Client: The target is an (R)-specific enoyl-CoA hydratase from Alphaproteobacteria.

Target sequence: MSLADVLTRNEFTWTPRQADFDAFARISGDDNPIHVDPAFSARTRFGRTVSHGMLLYARVFGHLEALYPGRKHDLQTLMFPNPSYADEELVLSFAESPDQPGRIMIEIRRSGDGAVTLSGTCDLGEMS

Starting minibinder: EGERILRYEKPNGDAVRVEKISEDYVTAKIIAAGIRFEIPMPVKEYEKPFRPNPQLLINYFHAVKAWYYR

Co-folded model of the target and the binder:
């Protein structure tokens, strides 16, 4: 049995929609056409609209609040190595670090090809 | 010296600091919505958003909380 087999983790699925991108653009003020204009995005190397990276983090934030209610979020690291597209399923994974108490390891991958769209950690503090 | 890109601080403690860590990468260090963020990114990605004011970067993190509580 490998060490990975004993780690506690939680996984969730989510399929973002264009309406989510449009709503987040309104709330955040980031209406860059790459997120909200299909005709513009069709001319980019992506070919389609892509999610804001921070919309992915908004989803992560919600899961962290549900999994660890009342815990302070101290340090949050984030990387966005690959795009997320509308109507394509994502898997969100949360695992407690075996070596660093209070650190949650976070990853979002595309279900279709396993490409990572968000990678990061969250250091949880005491109850707030 | 090691900081050639951006520093922006508000009286309420929200802040953005962008530092070069290599020829190809910078790190954005942001304090917003009660959370400290560290986001490494390629220099080319930062240079692209370098035109926007740093308040937009702070607004993103506040927008996350607004999204969650909507």

Consultant: All structures and effects on binding here are a model's predictions, not measurements.

Client: What does the swap E38I do to the binder?

Consultant: Predicted binding is essentially unchanged, so the start remains our reference. Like glutamate, isoleucine on this binder strand rests against the target's Leu75 and makes backbone hydrogen bonds with Gln76 and Leu78. Those bonds need no particular side chain, which may explain the tolerance.

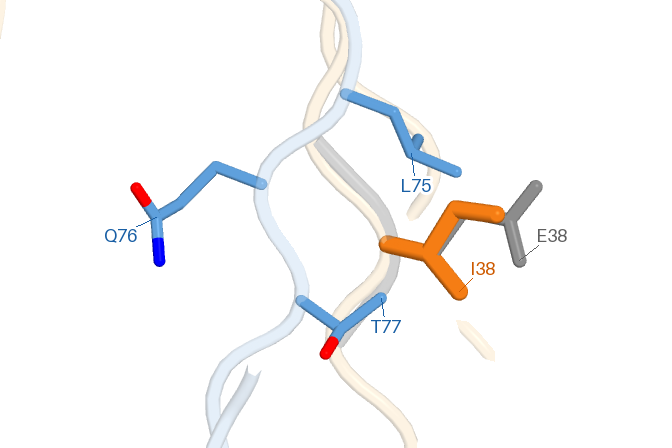
E38I beside target Leu75, Gln76 and Thr77, with the old side chain gray, the new one orange and target residues blue. The close-ups each come from a single predicted structure, whose polar contacts are dashed; the text follows the consensus of the predictions, so the two can differ.

Client: And F37L, next door?

Consultant: This candidate ranks far worse and is dropped. Phe37 packs against the target's Tyr57 and Gln76, whereas the leucine version cannot be placed reliably. The broad ring may help seat the strand, but there are no trustworthy new contacts to compare.

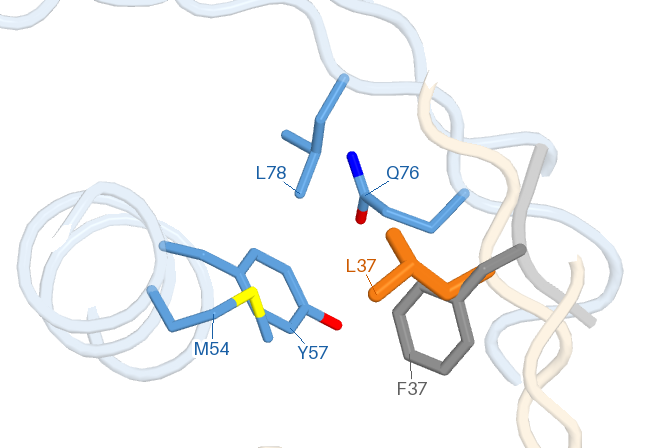
F37L with target Met54, Tyr57, Gln76 and Leu78.

Client: What about R36L together with P40M?

Consultant: The pair ranks about level, and the reference stays. Leu36 loses arginine's salt bridge to the target's Asp74 but keeps the backbone bonds. Met40 still touches target Met79 and adds a backbone bond to Leu78. A loss and a gain might cancel, or both might matter little.

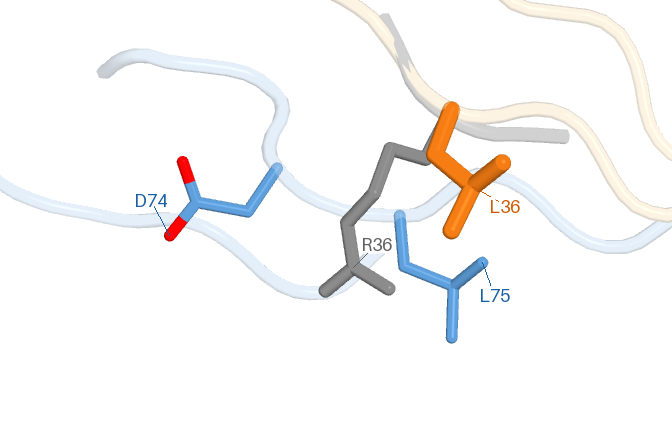
R36L near target Asp74 and Leu75.

Client: How does I35V fare?

Consultant: Predicted affinity is about the same, so Ile35 stays. Both branched side chains touch the target's His73, suggesting that isoleucine's extra carbon adds little.

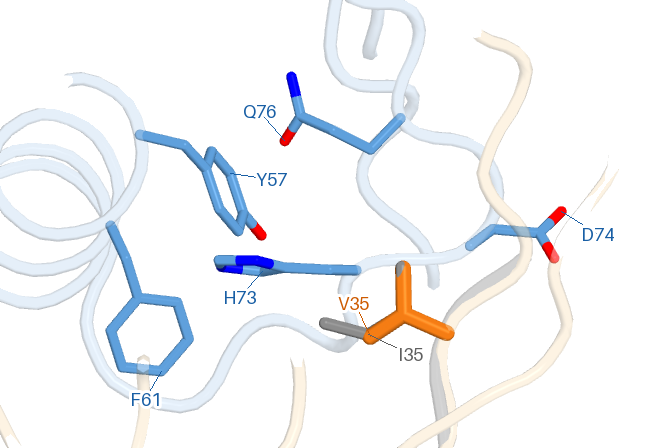
I35V amid target Tyr57, Phe61, His73, Asp74 and Gln76.

Client: What happens with Y60L, on the binder's second helix?

Consultant: Predicted binding is improved, and this becomes the reference. Tyr60 touches the target's Phe24, Ser28, Asp30 and Met54 and hydrogen-bonds to Asp30. Leucine keeps only the packing against Asp30 and Met54. Lost contacts don't explain a gain, though a smaller nonpolar side chain may fit more comfortably.

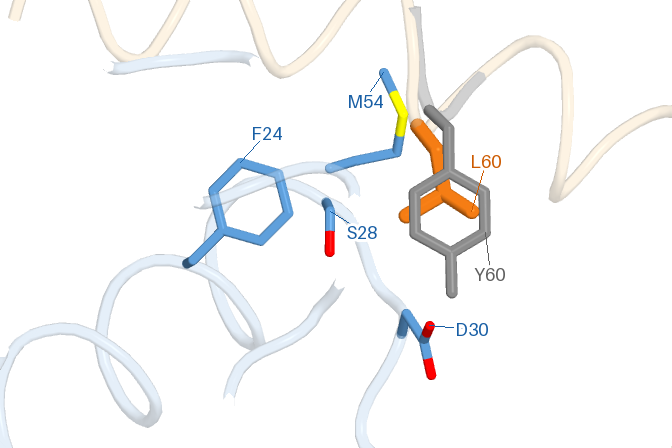
Y60L with target Phe24, Ser28, Asp30 and Met54.

Client: Back on the strand, what about I35M?

Consultant: It is more likely to bind, by the model, so Met35 joins Leu60 in the reference. Its contact shifts from the target's His73 to the target's Phe61. Binder Phe37 also gains target Met54 and Leu78, and binder Arg36 adds a hydrogen bond to Gln76. Long, flexible methionine may let the strand settle better than isoleucine or valine does.

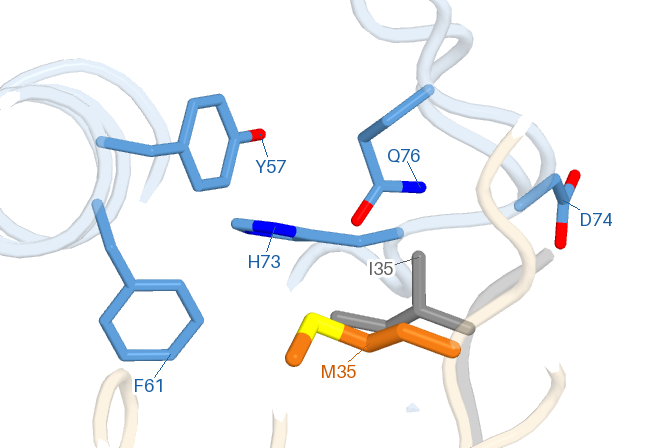
I35M among target Tyr57, Phe61, His73, Asp74 and Gln76.

Client: And V64L in the helix?

Consultant: That swap is computed to be unfavorable, so Val64 stays. Leucine meets the same target residues, Met54, Tyr57, Ala58 and Phe61, while binder Phe37 loses Met54. The extra bulk may crowd the spot where the binder's helix and strand share the surface.

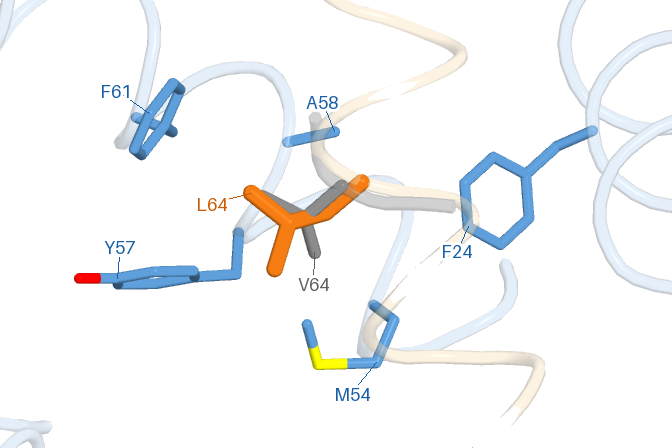
V64L facing target Phe24, Met54, Tyr57, Ala58 and Phe61.

Client: What does Y68L do?

Consultant: Predicted affinity is lower, and the reference keeps Tyr68. Leucine still covers the target's Phe61 and Gly62 but no longer reaches Glu65. Elsewhere, binder Trp67 trades target Asp20 for Arg59, and binder Arg36 and Phe37 lose contacts. Tyrosine's reach may help hold the whole binder in position.

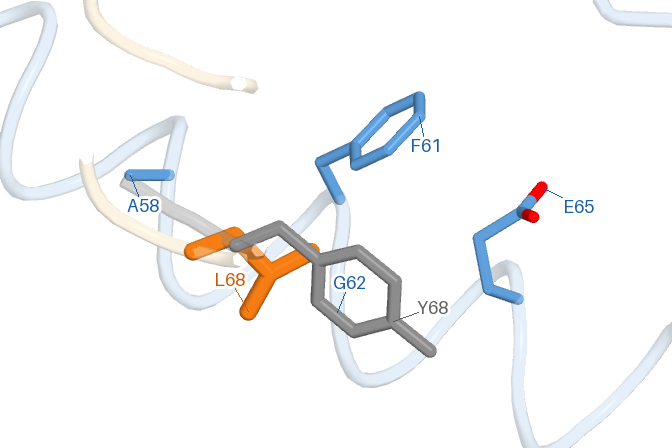
Y68L with target Ala58, Phe61, Gly62 and Glu65.

Client: How about its neighbor, with W67Y?

Consultant: It ranks about the same and is not adopted. Tyrosine gives up the target's Ala23, keeps Phe24, Ile27, Leu55 and Ala58, and hydrogen-bonds to Asp20. A smaller aromatic ring seems sufficient for this mostly nonpolar patch.

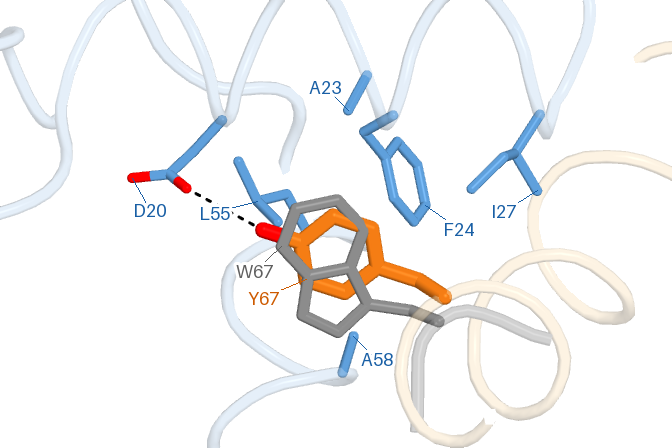
W67Y among target Asp20, Ala23, Phe24, Ile27, Leu55 and Ala58.

Client: Suppose the binder takes both F61D and R70A.

Consultant: Predicted binding is reduced, so neither is kept. The binder's Phe61 lies against target Met54, which aspartate only grazes. Ala70 loses arginine's faint touch on target Ile27, and binder Arg36 loses a hydrogen bond to Gln76. A charge beside nonpolar methionine could be costly, but the pair doesn't isolate that effect.

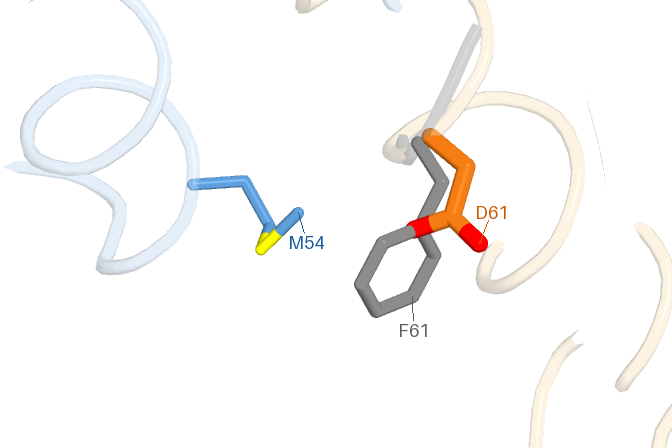
F61D beside target Met54.

Client: And P40L combined with F61A?

Consultant: This candidate ranks better, and both swaps enter the reference. Leu40 keeps target Met79 and adds a backbone bond to Leu78, plausibly through the amide hydrogen that proline lacks. Ala61 hardly reaches target Met54. Among other shifts, binder Arg36 gains a salt bridge to Asp74, and binder Ile39 moves from Leu78 to Phe80. Neither swap earns the credit alone, especially as Met40 makes the same bond in a level candidate.

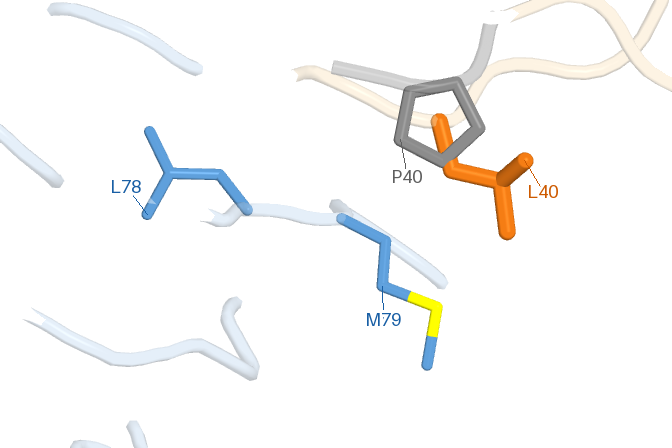
P40L with target Leu78 and Met79.

Client: What about P49N, in the binder's first helix?

Consultant: Predicted affinity is higher, making this the reference. Proline has no consistent target contact, while asparagine hydrogen-bonds to the target's Asn32. That polar link may explain the gain, although removing proline could also relax the helix.

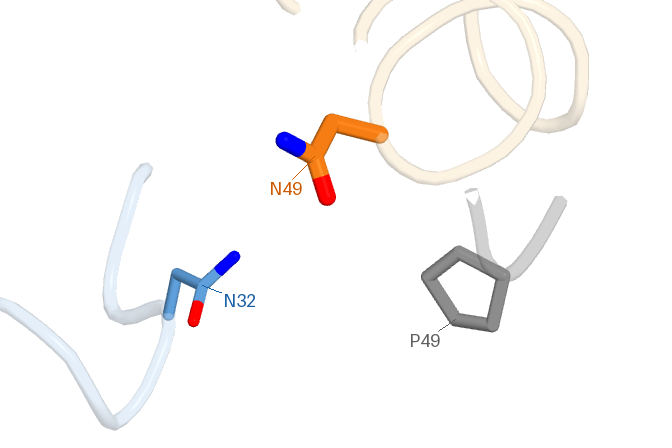
P49N near target Asn32, with the old binder overlaid on the new pose.

Client: How does W67F compare?

Consultant: Predicted binding holds about steady, so Trp67 remains. Phenylalanine loses the target's Asp20 but retains Ala23, Phe24, Ile27, Leu55 and Ala58, while binder Leu60 and Val64 pick up contacts. Covering the nonpolar residues appears to matter more than reaching Asp20.

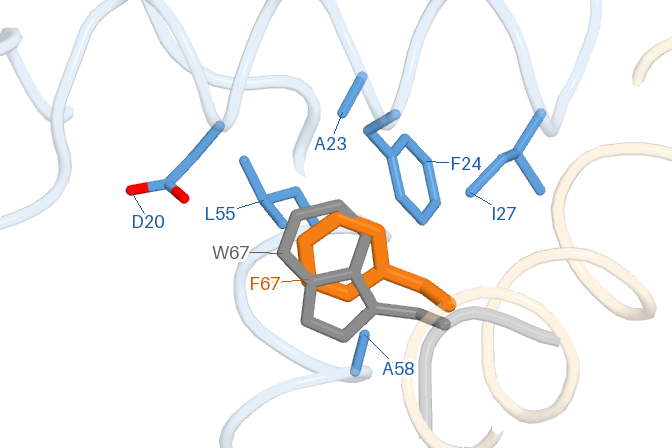
W67F with target Asp20, Ala23, Phe24, Ile27, Leu55 and Ala58.

Client: And R36T?

Consultant: The model finds it about as likely to bind, and Arg36 stays. Threonine loses the salt bridge to target Asp74 and an additional hydrogen bond to Gln76, yet preserves backbone pairing with both and packing on Leu75. The salt bridge therefore looks dispensable.

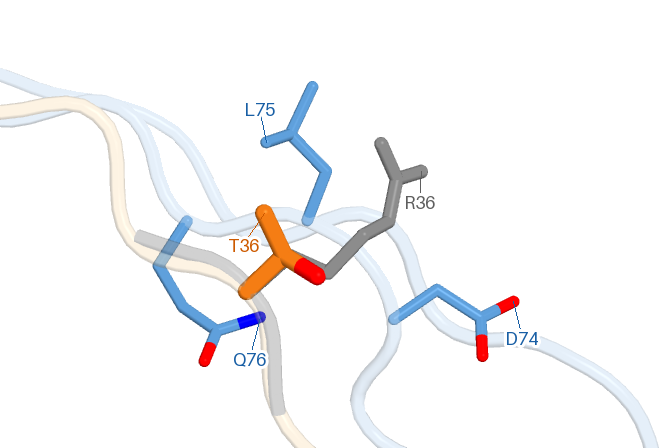
R36T beside target Asp74, Leu75 and Gln76.

Client: What comes of E38D with A63L?

Consultant: They rank alongside the reference and are not carried forward. Asp38 keeps the backbone bonds and adds target Thr77, and Leu63 adds target Ile27. The binder's Leu56 and Asn59 gain contacts too, but its Leu60 loses Asp30 and its Trp67 loses Ile27. The packing seems to be redistributed with no net benefit.

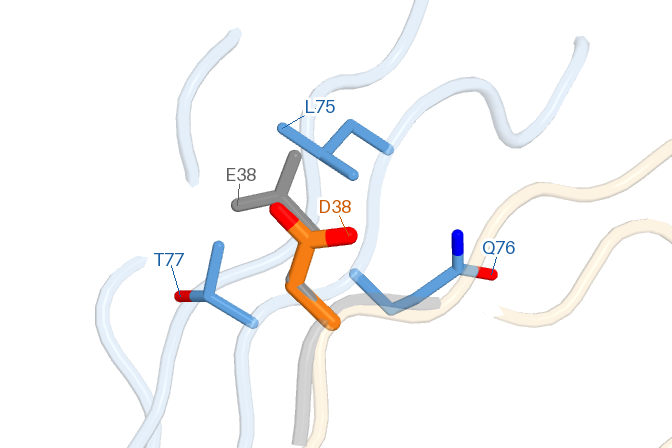
E38D with target Leu75, Gln76 and Thr77.

Client: What does W67Y do on the present reference?

Consultant: Again, predicted affinity is about the same, and tryptophan stays. Tyrosine hydrogen-bonds to target Asp20 and covers the same nonpolar patch except Ala23. Binder Leu60 gains target Phe24 and binder Arg70 gains Ile27, perhaps compensating for the smaller ring.

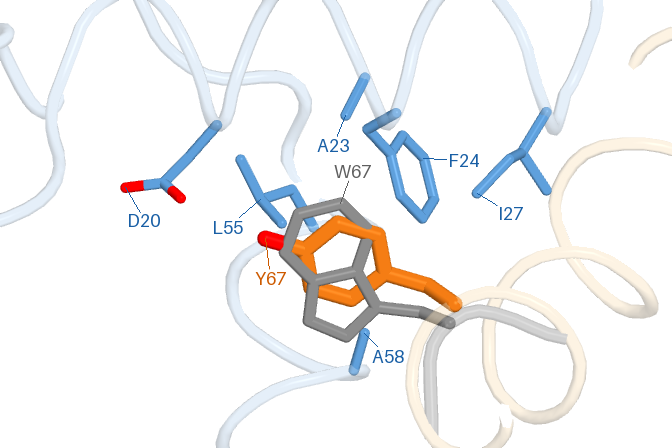
W67Y facing target Asp20, Ala23, Phe24, Ile27, Leu55 and Ala58.

Client: How about E38Y plus A66V?

Consultant: The pair is computed to be roughly neutral, leaving the reference as it is. Tyr38 adds target Thr77 with its backbone bonds intact, and Val66 rests on target Ile27, which alanine only brushes. Binder Met35 loses His73, however, and binder Arg36 loses its salt bridge and a hydrogen bond, possibly offsetting those gains.

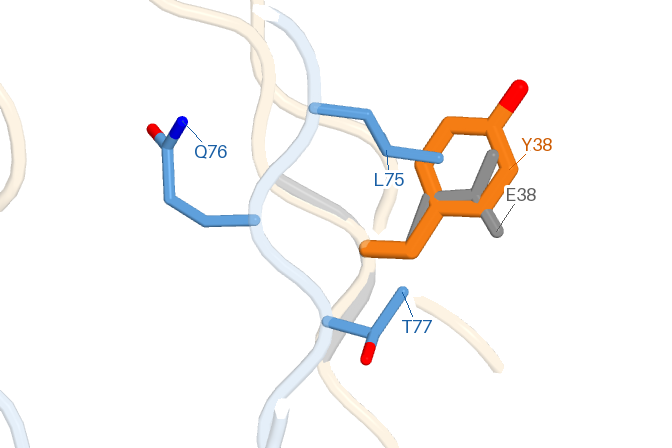
E38Y near target Leu75, Gln76 and Thr77.

Client: And F37L on this reference?

Consultant: Predicted binding is essentially unchanged, and Phe37 is retained. Leucine keeps target Gln76 but loses Met54, Tyr57 and Leu78, and binder Met35 loses its packing too. Meanwhile, binder Ile39 picks up Leu78, and binder Val64 picks up Met54 and Ala58. The same swap ranks far worse on the starting design, so the accumulated changes may make the interface less dependent on this ring.

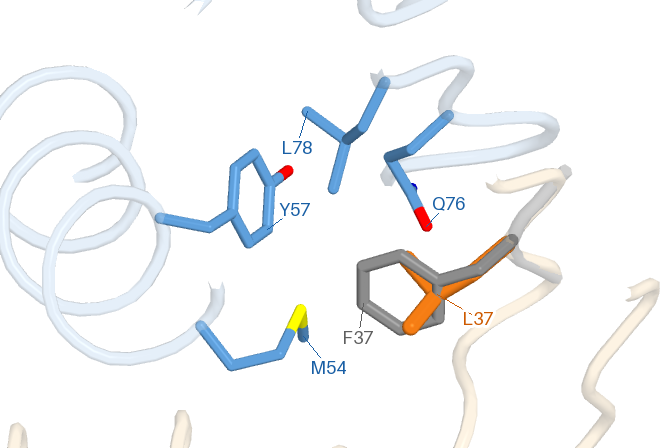
F37L among target Met54, Tyr57, Gln76 and Leu78.

Client: Which design is best overall?

Consultant: The reference carrying I35M, P40L, P49N, Y60L and F61A. It ranks far better than the start, and its interface is predicted with confidence.

Its sequence: EGERILRYEKPNGDAVRVEKISEDYVTAKIIAAGMRFEILMPVKEYEKNFRPNPQLLINLAHAVKAWYYR

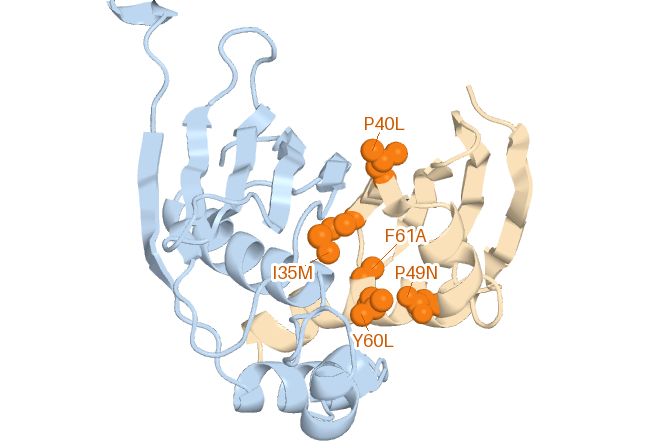
The whole final complex, with the target pale blue, the binder pale orange and side chains that differ from the start as orange spheres.

Client: So what does this target want from a binder?

Consultant: The predictions favor a strand whose backbone pairs with the target's Asp74, Gln76 and Leu78. Binder positions 36 and 38 accept varied side chains while that pairing holds. Methionine is preferred at 35, and phenylalanine is the safer choice at 37. Leucine at 40 extends the pairing, though its predicted benefit is seen only together with alanine at 61. Away from the strand, asparagine at 49 supplies a polar partner for target Asn32.

On the binder's second helix, the predictions favor side chains sized to the target's largely nonpolar helical face. That means leucine at 60 against target Met54, compact valine at 64 against Tyr57 and Phe61, an aromatic ring at 67 over Phe24, Ile27 and Leu55, and tyrosine at 68 reaching Glu65. They argue against leucine at binder positions 64 or 68, and against combining aspartate at 61 with alanine at 70.